# Mutating a minibinder against a bacterial DUF985 protein

The starting design was a helical minibinder of 72 residues, with its first two helices lying against a bacterial DUF985 domain-containing protein. All structures and binding effects described here came from prediction, not measurement.

Target sequence: MFYIYANSIREDPKVTFESLIARYGLLPHPEGGWYREIHRSSRSLGLLPGYPGERVAMTAIYFLLAKEDFSAFHRVRSEETWIHLAGAPLELVLLEDSPRLLRLTQAGDDGEPFMVVPPGVLQAARSLGDFTMATCLVAPGFDFADFTIPSRSELLAAYPRFTEVVRRFTR

Starting design: MLLEELLDRIEDRFELYFKYSGKKKLSDELIEYHYKYFMFYMKKNDKDGEYSEEELKEEFKEFIKEFKKKNK

Predicted complex (target, then binder):
């Protein structure tokens, strides 16, 4: 019923892929999608067990995926939290022994609006519609030293029973 | 081959930047983030040690120079 007021009385600005890029100053991410770092804690945690250097407490980005793009399989040393902000549901694919397909959705839909990817788990993502916007938080904070992107050939060798999903989410 | 494939991917992302942001120049933030990505990607994936760190820095510098020249 609330959409009737927006659509039938006057033309309101439509939220579009391009408008989100402009409004939030998003930059193309090297692994797919668009991002902007919105937070990097000033607090350092020092050198933690299992880390090759010091890390800040948390980092957060906006992340935007269009229908025709995807976030390729990658892993990070820290936990990564996904929170749905706008647009279509996002398919989050976790790859441990086998692929798990999860749905990141607005609150009230048939998925979850908040998901945590455990440390070191391979993850990939695509939008299930025109676009999805999310925030992604990494704690301890993101550093490229913690980031790994296996090649397609490496993943095909490791997951010979799941070649379709591997090819779908590698470059 | 590894280097060329990576730089081609980065070039594609820079072209998307122009297409969708309406910008006509690469931002320093965009260049710096992709430089860090390029360096870490090459250090982790150049298993035969084909490139020194200095060679990688020069390759990325030349790539940016050529990309800017093509997109004036």
């Amino acid at each position: 019923m609330f959409y009737i007021y927006a659509n039938s009385i006057r033309e309101d600005p439509k939220v579009t892929f391009e408008s989100l890029i402009a409004r939030y100053g998003l930059l193309p991410h090297p692994e797919g999608g668009w991002y902007r770092e919105i937070h990097r804690s000033s607090r350092s945690l020092g050198l933690l067990p299992g880390y090759p250097g010091e890390r800040v407490a948390m980092t957060a980005i906006y992340f935007l995926l269009a229908k025709e793009d995807f976030s390729a399989f990658h892993r990070v040393r820290s936990e990564e939290t996904w929170i749905h902000l706008a647009g279509a549901p996002l398919e989050l694919v976790l790859l441990e022994d086998s692929p798990r397909l999860l749905r990141l959705t607005q609150a009230g839909d048939d998925g979850e609006p908040f998901m945590v990817v455990p440390p070191g788990v391979l993850q990939a993502a695509r939008s299930l519609g025109d676009f999805t916007m999310a925030t992604c938080l990494v704690a301890p904070g993101f550093d490229f030293a913690d980031f790994t992107i296996p090649s397609r050939s490496e993943l095909l060798a490791a997951y010979p029973r799941f070649t379709e999903v591997v090819r779908r989410f590698t470059r | 081959m590894l280097l060329e494939e990576l730089l081609d991917r980065i070039e594609d992302r820079f072209e998307l930047y122009f297409k969708y942001s309406g910008k006509k120049k690469l931002s320093d933030e965009l260049i710096e983030y992709h430089y860090k990505y390029f360096m870490f990607y090459m250090k982790k994936n150049d298993k035969d040690g084909e490139y020194s760190e200095e060679e990688l820095k020069e390759e990325f510098k030349e790539f940016i120079k050529e990309f800017k020249k093509k997109n004036k």

Helix 1 covered the target's Phe17, Ile21 and Trp34. Both helices met the target's stretch from Leu27 to Gly32, and helix 2 continued to a second patch around its Phe144 and Ile149. All mutations were in the binder, and the starting design served as the first lead.

## 1. Position 40

The first step changed phenylalanine 40 to asparagine in helix 2, where the ring had rested against the target's Phe144. The variant was predicted to bind better and became the current lead.

Asn40 kept that contact and hydrogen-bonded to the target backbone at Phe144 and Phe147, while the binder's Lys44 gained a bond to target Thr148. An amide probably suited this exposed backbone, which a phenyl ring could only cover.

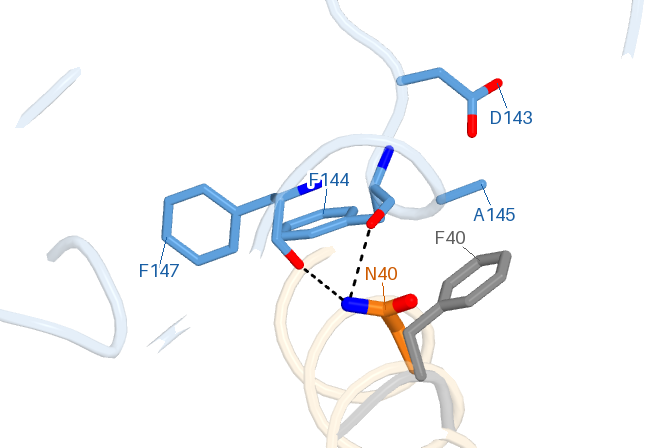
Phenylalanine 40 (old side chain, gray) to asparagine (new, orange), with target residues including Phe144 and Phe147 in blue. Dashes in these pictures mark polar contacts in a single prediction; the text goes by what most predictions agree on, which may be fewer bonds.

## 2. Positions 21, 34 and 44

This step combined serine 21 to threonine, histidine 34 to tyrosine and lysine 44 to glutamine. On the target, the serine had grazed Ile21, the histidine had touched Pro30, and the lysine had hydrogen-bonded to Thr148 and the backbone of Ala145 and Phe147. Computed binding went up, and all three were kept.

Tyr34 added a bond to the target's Pro28 backbone, Gln44 bonded to its Phe147 backbone and lay against its Thr148, and Thr21 stayed marginal. The tyrosine's longer reach may have helped, though it was not tested alone.

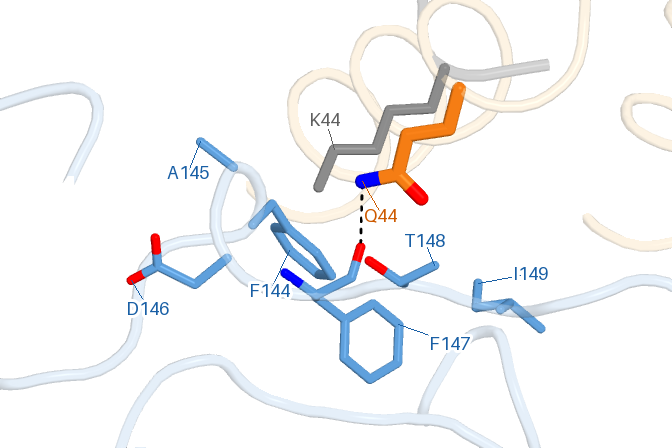
Lysine 44 to glutamine, beside target Ala145, Phe147 and Thr148.

## 3. Positions 13, 45 and 72

Next came arginine 13 to lysine, asparagine 45 to histidine and lysine 72 to glutamine. The arginine had touched the target's Pro28, paired with its Asp69 and bonded to its backbone at His29 and Gly33. The asparagine had only brushed target Ile149, and position 72 had no lasting contact. The combination came out ahead in the prediction and was carried forward.

His45 bonded to the target's Ile149 backbone and touched its Ser151, while Lys13 kept the His29 bond and met target Pro30 but lost the salt bridge. The extended contact of helix 2 is one possible explanation.

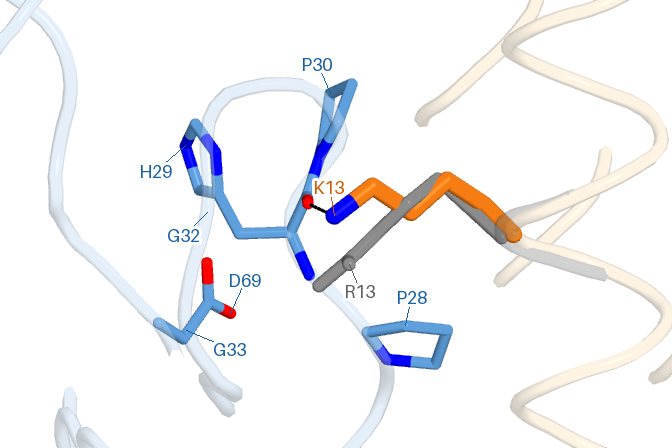
Arginine 13 to lysine, near target His29, Gly33 and Asp69.

## 4. Positions 1, 10, 27 and 40

The mutations were methionine 1 to aspartate, isoleucine 10 to phenylalanine, serine 27 to proline and asparagine 40 to glutamine. Only the asparagine had engaged the target, at Phe144 and Phe147. Predicted to be helpful, the set entered the current lead.

Gln40 preserved the backbone bonds, Phe10 and Pro27 made glancing contacts, and Asp1 made none. Binder Arg9 now touched target Arg171, and binder Lys13 shifted from the target's His29 and Pro30 to its Pro28 and a salt bridge with Asp69. The gain may have come from a small resettling, with no single mutation clearly responsible.

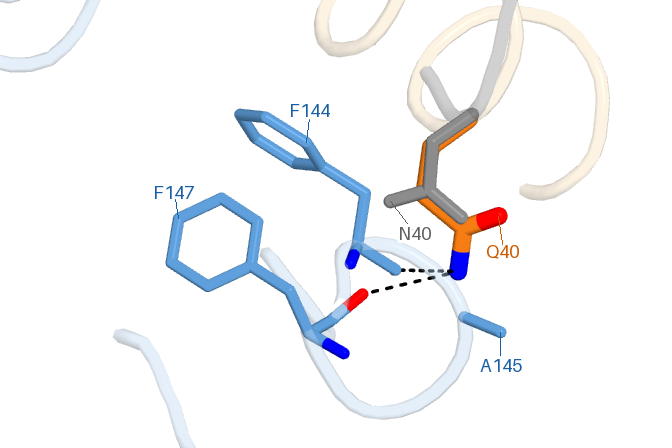
Asparagine 40 to glutamine, with target Phe144, Ala145 and Phe147.

## 5. Positions 9, 20, 33 and 45

This step changed arginine 9 to tyrosine, tyrosine 20 to tryptophan, tyrosine 33 to proline and histidine 45 to threonine. On the target, position 9 had met Glu31 and Arg171; position 20, the patch around Trp34; position 33, His29, Pro30, Tyr35 and Phe144; and position 45, Ile149 through Ser151. Computed binding went down, so the set was dropped.

Trp20 kept its partners and Tyr9 found new hydrogen bonds, but Pro33 retained only target Phe144 and Thr45 hardly reached the surface. Replacing a central ring with proline, which also strains helices, was a plausible cost.

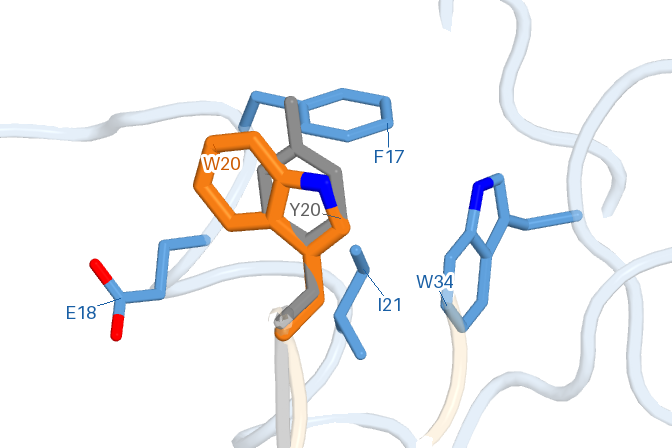
Tyrosine 20 to tryptophan, among target Phe17, Glu18, Ile21 and Trp34.

## 6. Position 40

A single mutation, glutamine 40 to histidine, replaced the amide bonded to the target's Phe144 and Phe147 backbone. Predicted binding was about the same, and the current lead stayed.

His40 made equivalent bonds and also leaned on target Phe147, while binder Gln44 lost its bond there. The polar ring apparently could stand in for the amide.

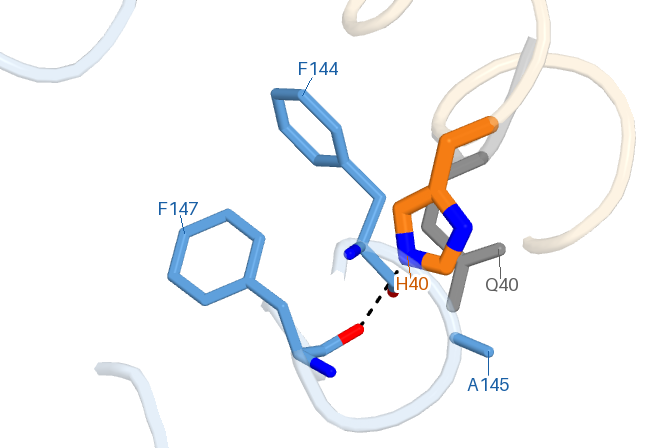
Glutamine 40 to histidine, beside target Phe144, Ala145 and Phe147.

## 7. Positions 20, 33 and 41

Three rings changed: tyrosine 20 to arginine, tyrosine 33 to tryptophan and tyrosine 41 to phenylalanine. The first had covered the target's Trp34 patch, the second had spanned its Pro30 and Phe144, and the third had skimmed its Glu31 and Ile149. The set was predicted to be harmless but was not adopted.

Arg20 lost target Ile21 but formed salt bridges with the target's Glu18 and Glu68. Trp33 reached target Phe142 while giving up a hydrogen bond to His29, and Phe41 had no stable contact. Gains and losses may have cancelled.

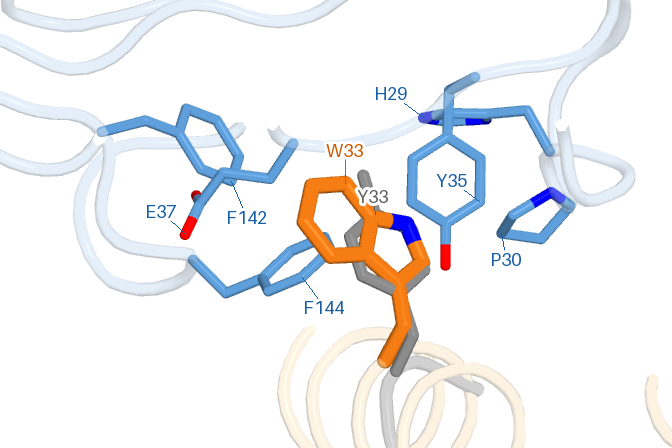
Tyrosine 33 to tryptophan, near target His29, Tyr35, Phe142 and Phe144.

## 8. Positions 7, 40, 44 and 45

Leucine 7 to phenylalanine, away from the interface, accompanied glutamine 40 to alanine, glutamine 44 to asparagine and histidine 45 to asparagine. The latter three had bonded to the target backbone between Phe144 and Ile149. The prediction came out roughly level, and nothing was kept.

Ala40 and Asn44 stayed in contact without hydrogen bonds, whereas Asn45 bonded to the target backbone at Ile149 and Ser151. The bonds from positions 40 and 44 therefore seemed dispensable in this combination.

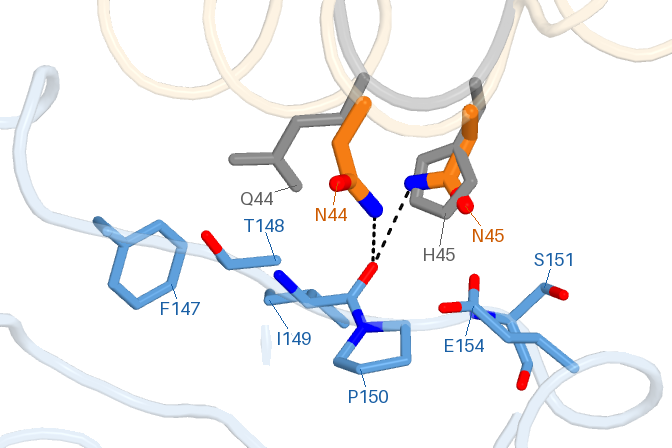
Histidine 45 to asparagine and glutamine 44 to asparagine, along target Phe147 through Ser151.

## 9. Positions 5, 45, 52 and 69

This step made glutamate 5 to aspartate, histidine 45 to glutamine, serine 52 to threonine and lysine 69 to glutamate mutations. Only the histidine had held the target, from Ile149 through Ser151. Computed binding hardly moved, leaving the current lead in place.

Gln45 retained just the bond to the target's Ile149 backbone, suggesting that the ring's other contacts mattered little.

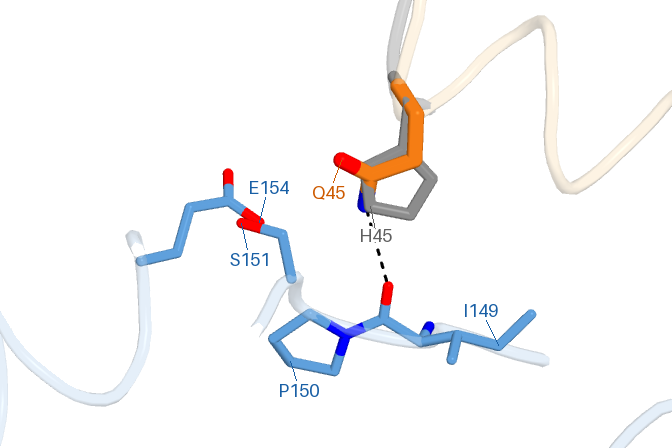
Histidine 45 to glutamine, near target Ile149, Pro150 and Ser151.

## 10. Position 13

Changing lysine 13 to arginine restored the starting residue where the lysine had touched target Pro28 and paired with Asp69. The reversal was predicted to be neutral and was not retained.

Arg13 kept those contacts and regained the target backbone at His29 and Gly33. Either positive residue seemed adequate, which hints that the gain in step 3 arose elsewhere.

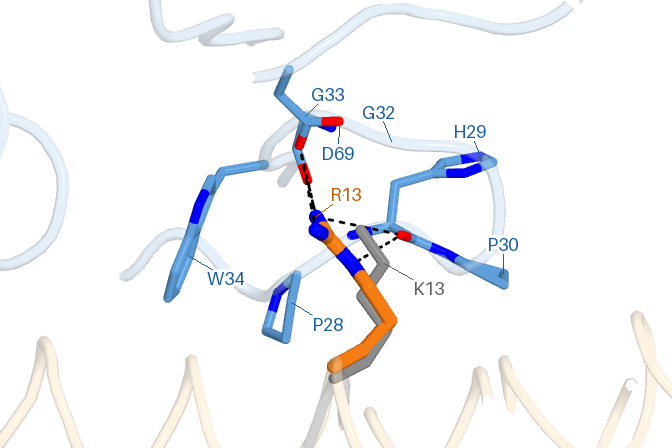
Lysine 13 to arginine, with target Pro28, His29, Gly33 and Asp69.

## 11. Positions 13, 37 and 40

Lysine 13 to leucine came with tyrosine 37 to arginine and glutamine 40 to tryptophan. On the target, the lysine had paired with Asp69, the glutamine had bonded to backbone, and the tyrosine had bonded to Glu31 while lying among Pro30, Phe144, Phe147 and Ile149. The variant was predicted to bind far worse and was discarded.

All three new residues touched the target, but those polar interactions vanished, as did the salt bridge from binder Arg9 to target Glu31. Arg37 also put a charge in largely hydrophobic surroundings. Any of these could have contributed.

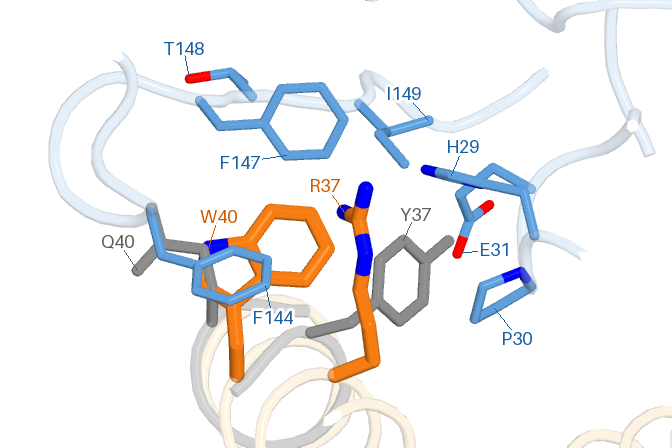
Tyrosine 37 to arginine and glutamine 40 to tryptophan, near target Glu31, Phe144 and Phe147.

## 12. Positions 9, 17, 34 and 44

The mutations were arginine 9 to glutamate, tyrosine 17 to glutamine, tyrosine 34 to arginine and glutamine 44 to methionine. Their target partners had been, respectively, Glu31 and Arg171; Leu27 and Pro28; Pro28 and Pro30; and Phe147 through Ile149. This design came out far behind in the prediction and was set aside.

It could not be placed reliably on the target, so no new contacts explain the result. Losing both rings around target Pro28, or bringing a negative charge toward its Glu31, might have been responsible.

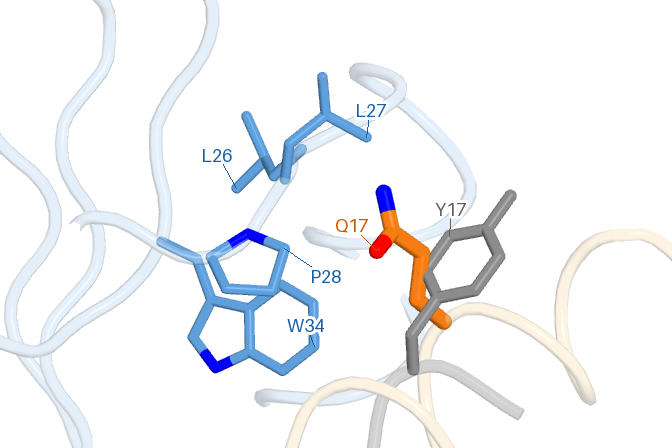
Tyrosine 17 to glutamine, with target Leu27, Pro28 and Trp34.

## 13. Position 6

Leucine 6 to valine shortened a helix 1 residue that had no persistent target contact. It was predicted to be harmless, and the current lead was unchanged.

Val6 also stayed off the interface, which probably explains the tolerance, although binder Lys13 picked up target Pro30 and binder Arg9 left target Arg171.

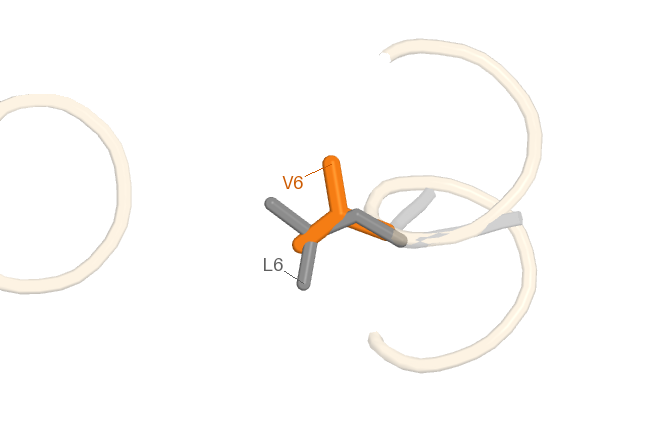
Leucine 6 to valine, with no target residue near enough to show.

## 14. Position 30

Leucine 30 to methionine altered a helix 2 residue lying against the target's Leu27 and Pro28. Computed binding held about steady, and the leucine was kept.

Met30 touched the same residues, though binder Tyr34 lost its packing against target Pro28. Another hydrophobic side chain of similar size apparently served as well.

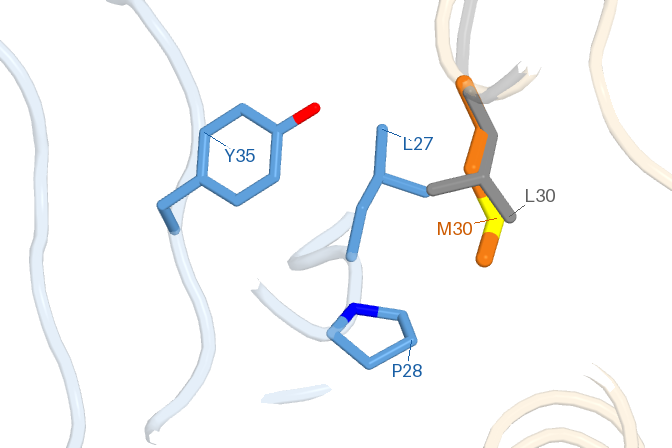
Leucine 30 to methionine, beside target Leu27, Pro28 and Tyr35.

## 15. Positions 16, 17 and 34

This step joined leucine 16 to tyrosine, tyrosine 17 to serine and tyrosine 34 to arginine. The leucine had grazed target Trp34, while the tyrosines had together covered the target's Leu27, Pro28 and Pro30. The set was predicted to be very harmful and was rejected.

Tyr16 stayed peripheral, and Ser17 exchanged target Leu27 for Trp34. Arg34 kept the backbone bond to target Pro28 but no longer rested against that residue. As in step 12, lost aromatic cover was a likely cause, though neither tyrosine was replaced alone.

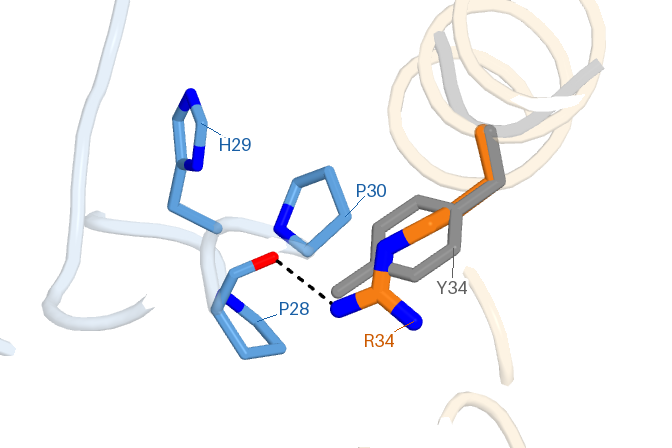
Tyrosine 34 to arginine, near target Pro28, His29 and Pro30.

## 16. Positions 13, 40, 45 and 71

Lysine 13 to arginine was combined with glutamine 40 to tyrosine, histidine 45 to asparagine and asparagine 71 to histidine. The lysine had paired with target Asp69, the glutamine and histidine had bonded to target backbone, and position 71 had lain off the interface. Predicted binding was little changed, and none was carried forward.

Arg13 again added backbone bonds, and Asn45 kept the bond to target Ile149. Tyr40 lay against the target's Phe144 and Ala145 without hydrogen bonds, suggesting that a bulky residue there was not enough to explain step 11.

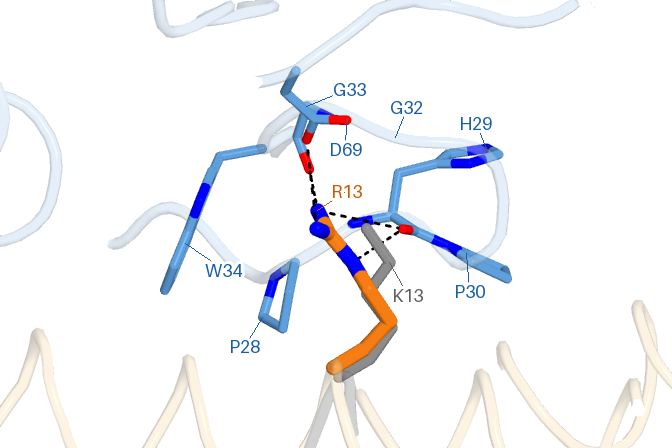
Lysine 13 to arginine, beside target His29, Gly32, Gly33 and Asp69.

## The resulting design and what the target favors

The best design was the lead from step 4, predicted to bind far better than the start, with a confidently modelled interface.

Final design: DLLEELLDRFEDKFELYFKYTGKKKLPDELIEYYYKYFMQYMKQHDKDGEYSEEELKEEFKEFIKEFKKKNQ

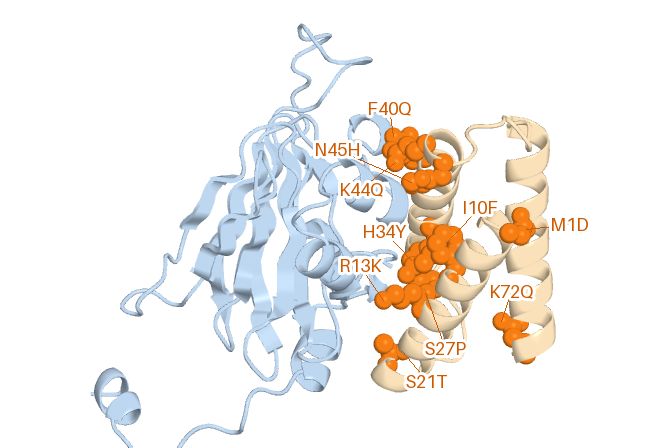
The final complex, with the target pale blue, the binder pale orange and side chains that differ from the start as orange spheres.

The predictions favored aromatic cover over the target's Leu27 to Glu31 and Phe144, supplied by binder Tyr17, Tyr33, Tyr34 and Tyr37, with leucine or methionine at position 30. Tryptophan at 33 and arginine at 20 were tolerated in combination. Either lysine or arginine at 13 suited the target's Asp69.

Along the target's Phe144 to Ser151, the predicted gains came with neutral polar side chains at binder positions 40, 44 and 45 that could bond to backbone, although these sites accepted several alternatives. The changes to avoid, all inferred from combined mutations, were proline at 33, replacing the rings at 17 and 34 with nonaromatic polar residues, and arginine at 37 alongside loss of the positive charge at 13.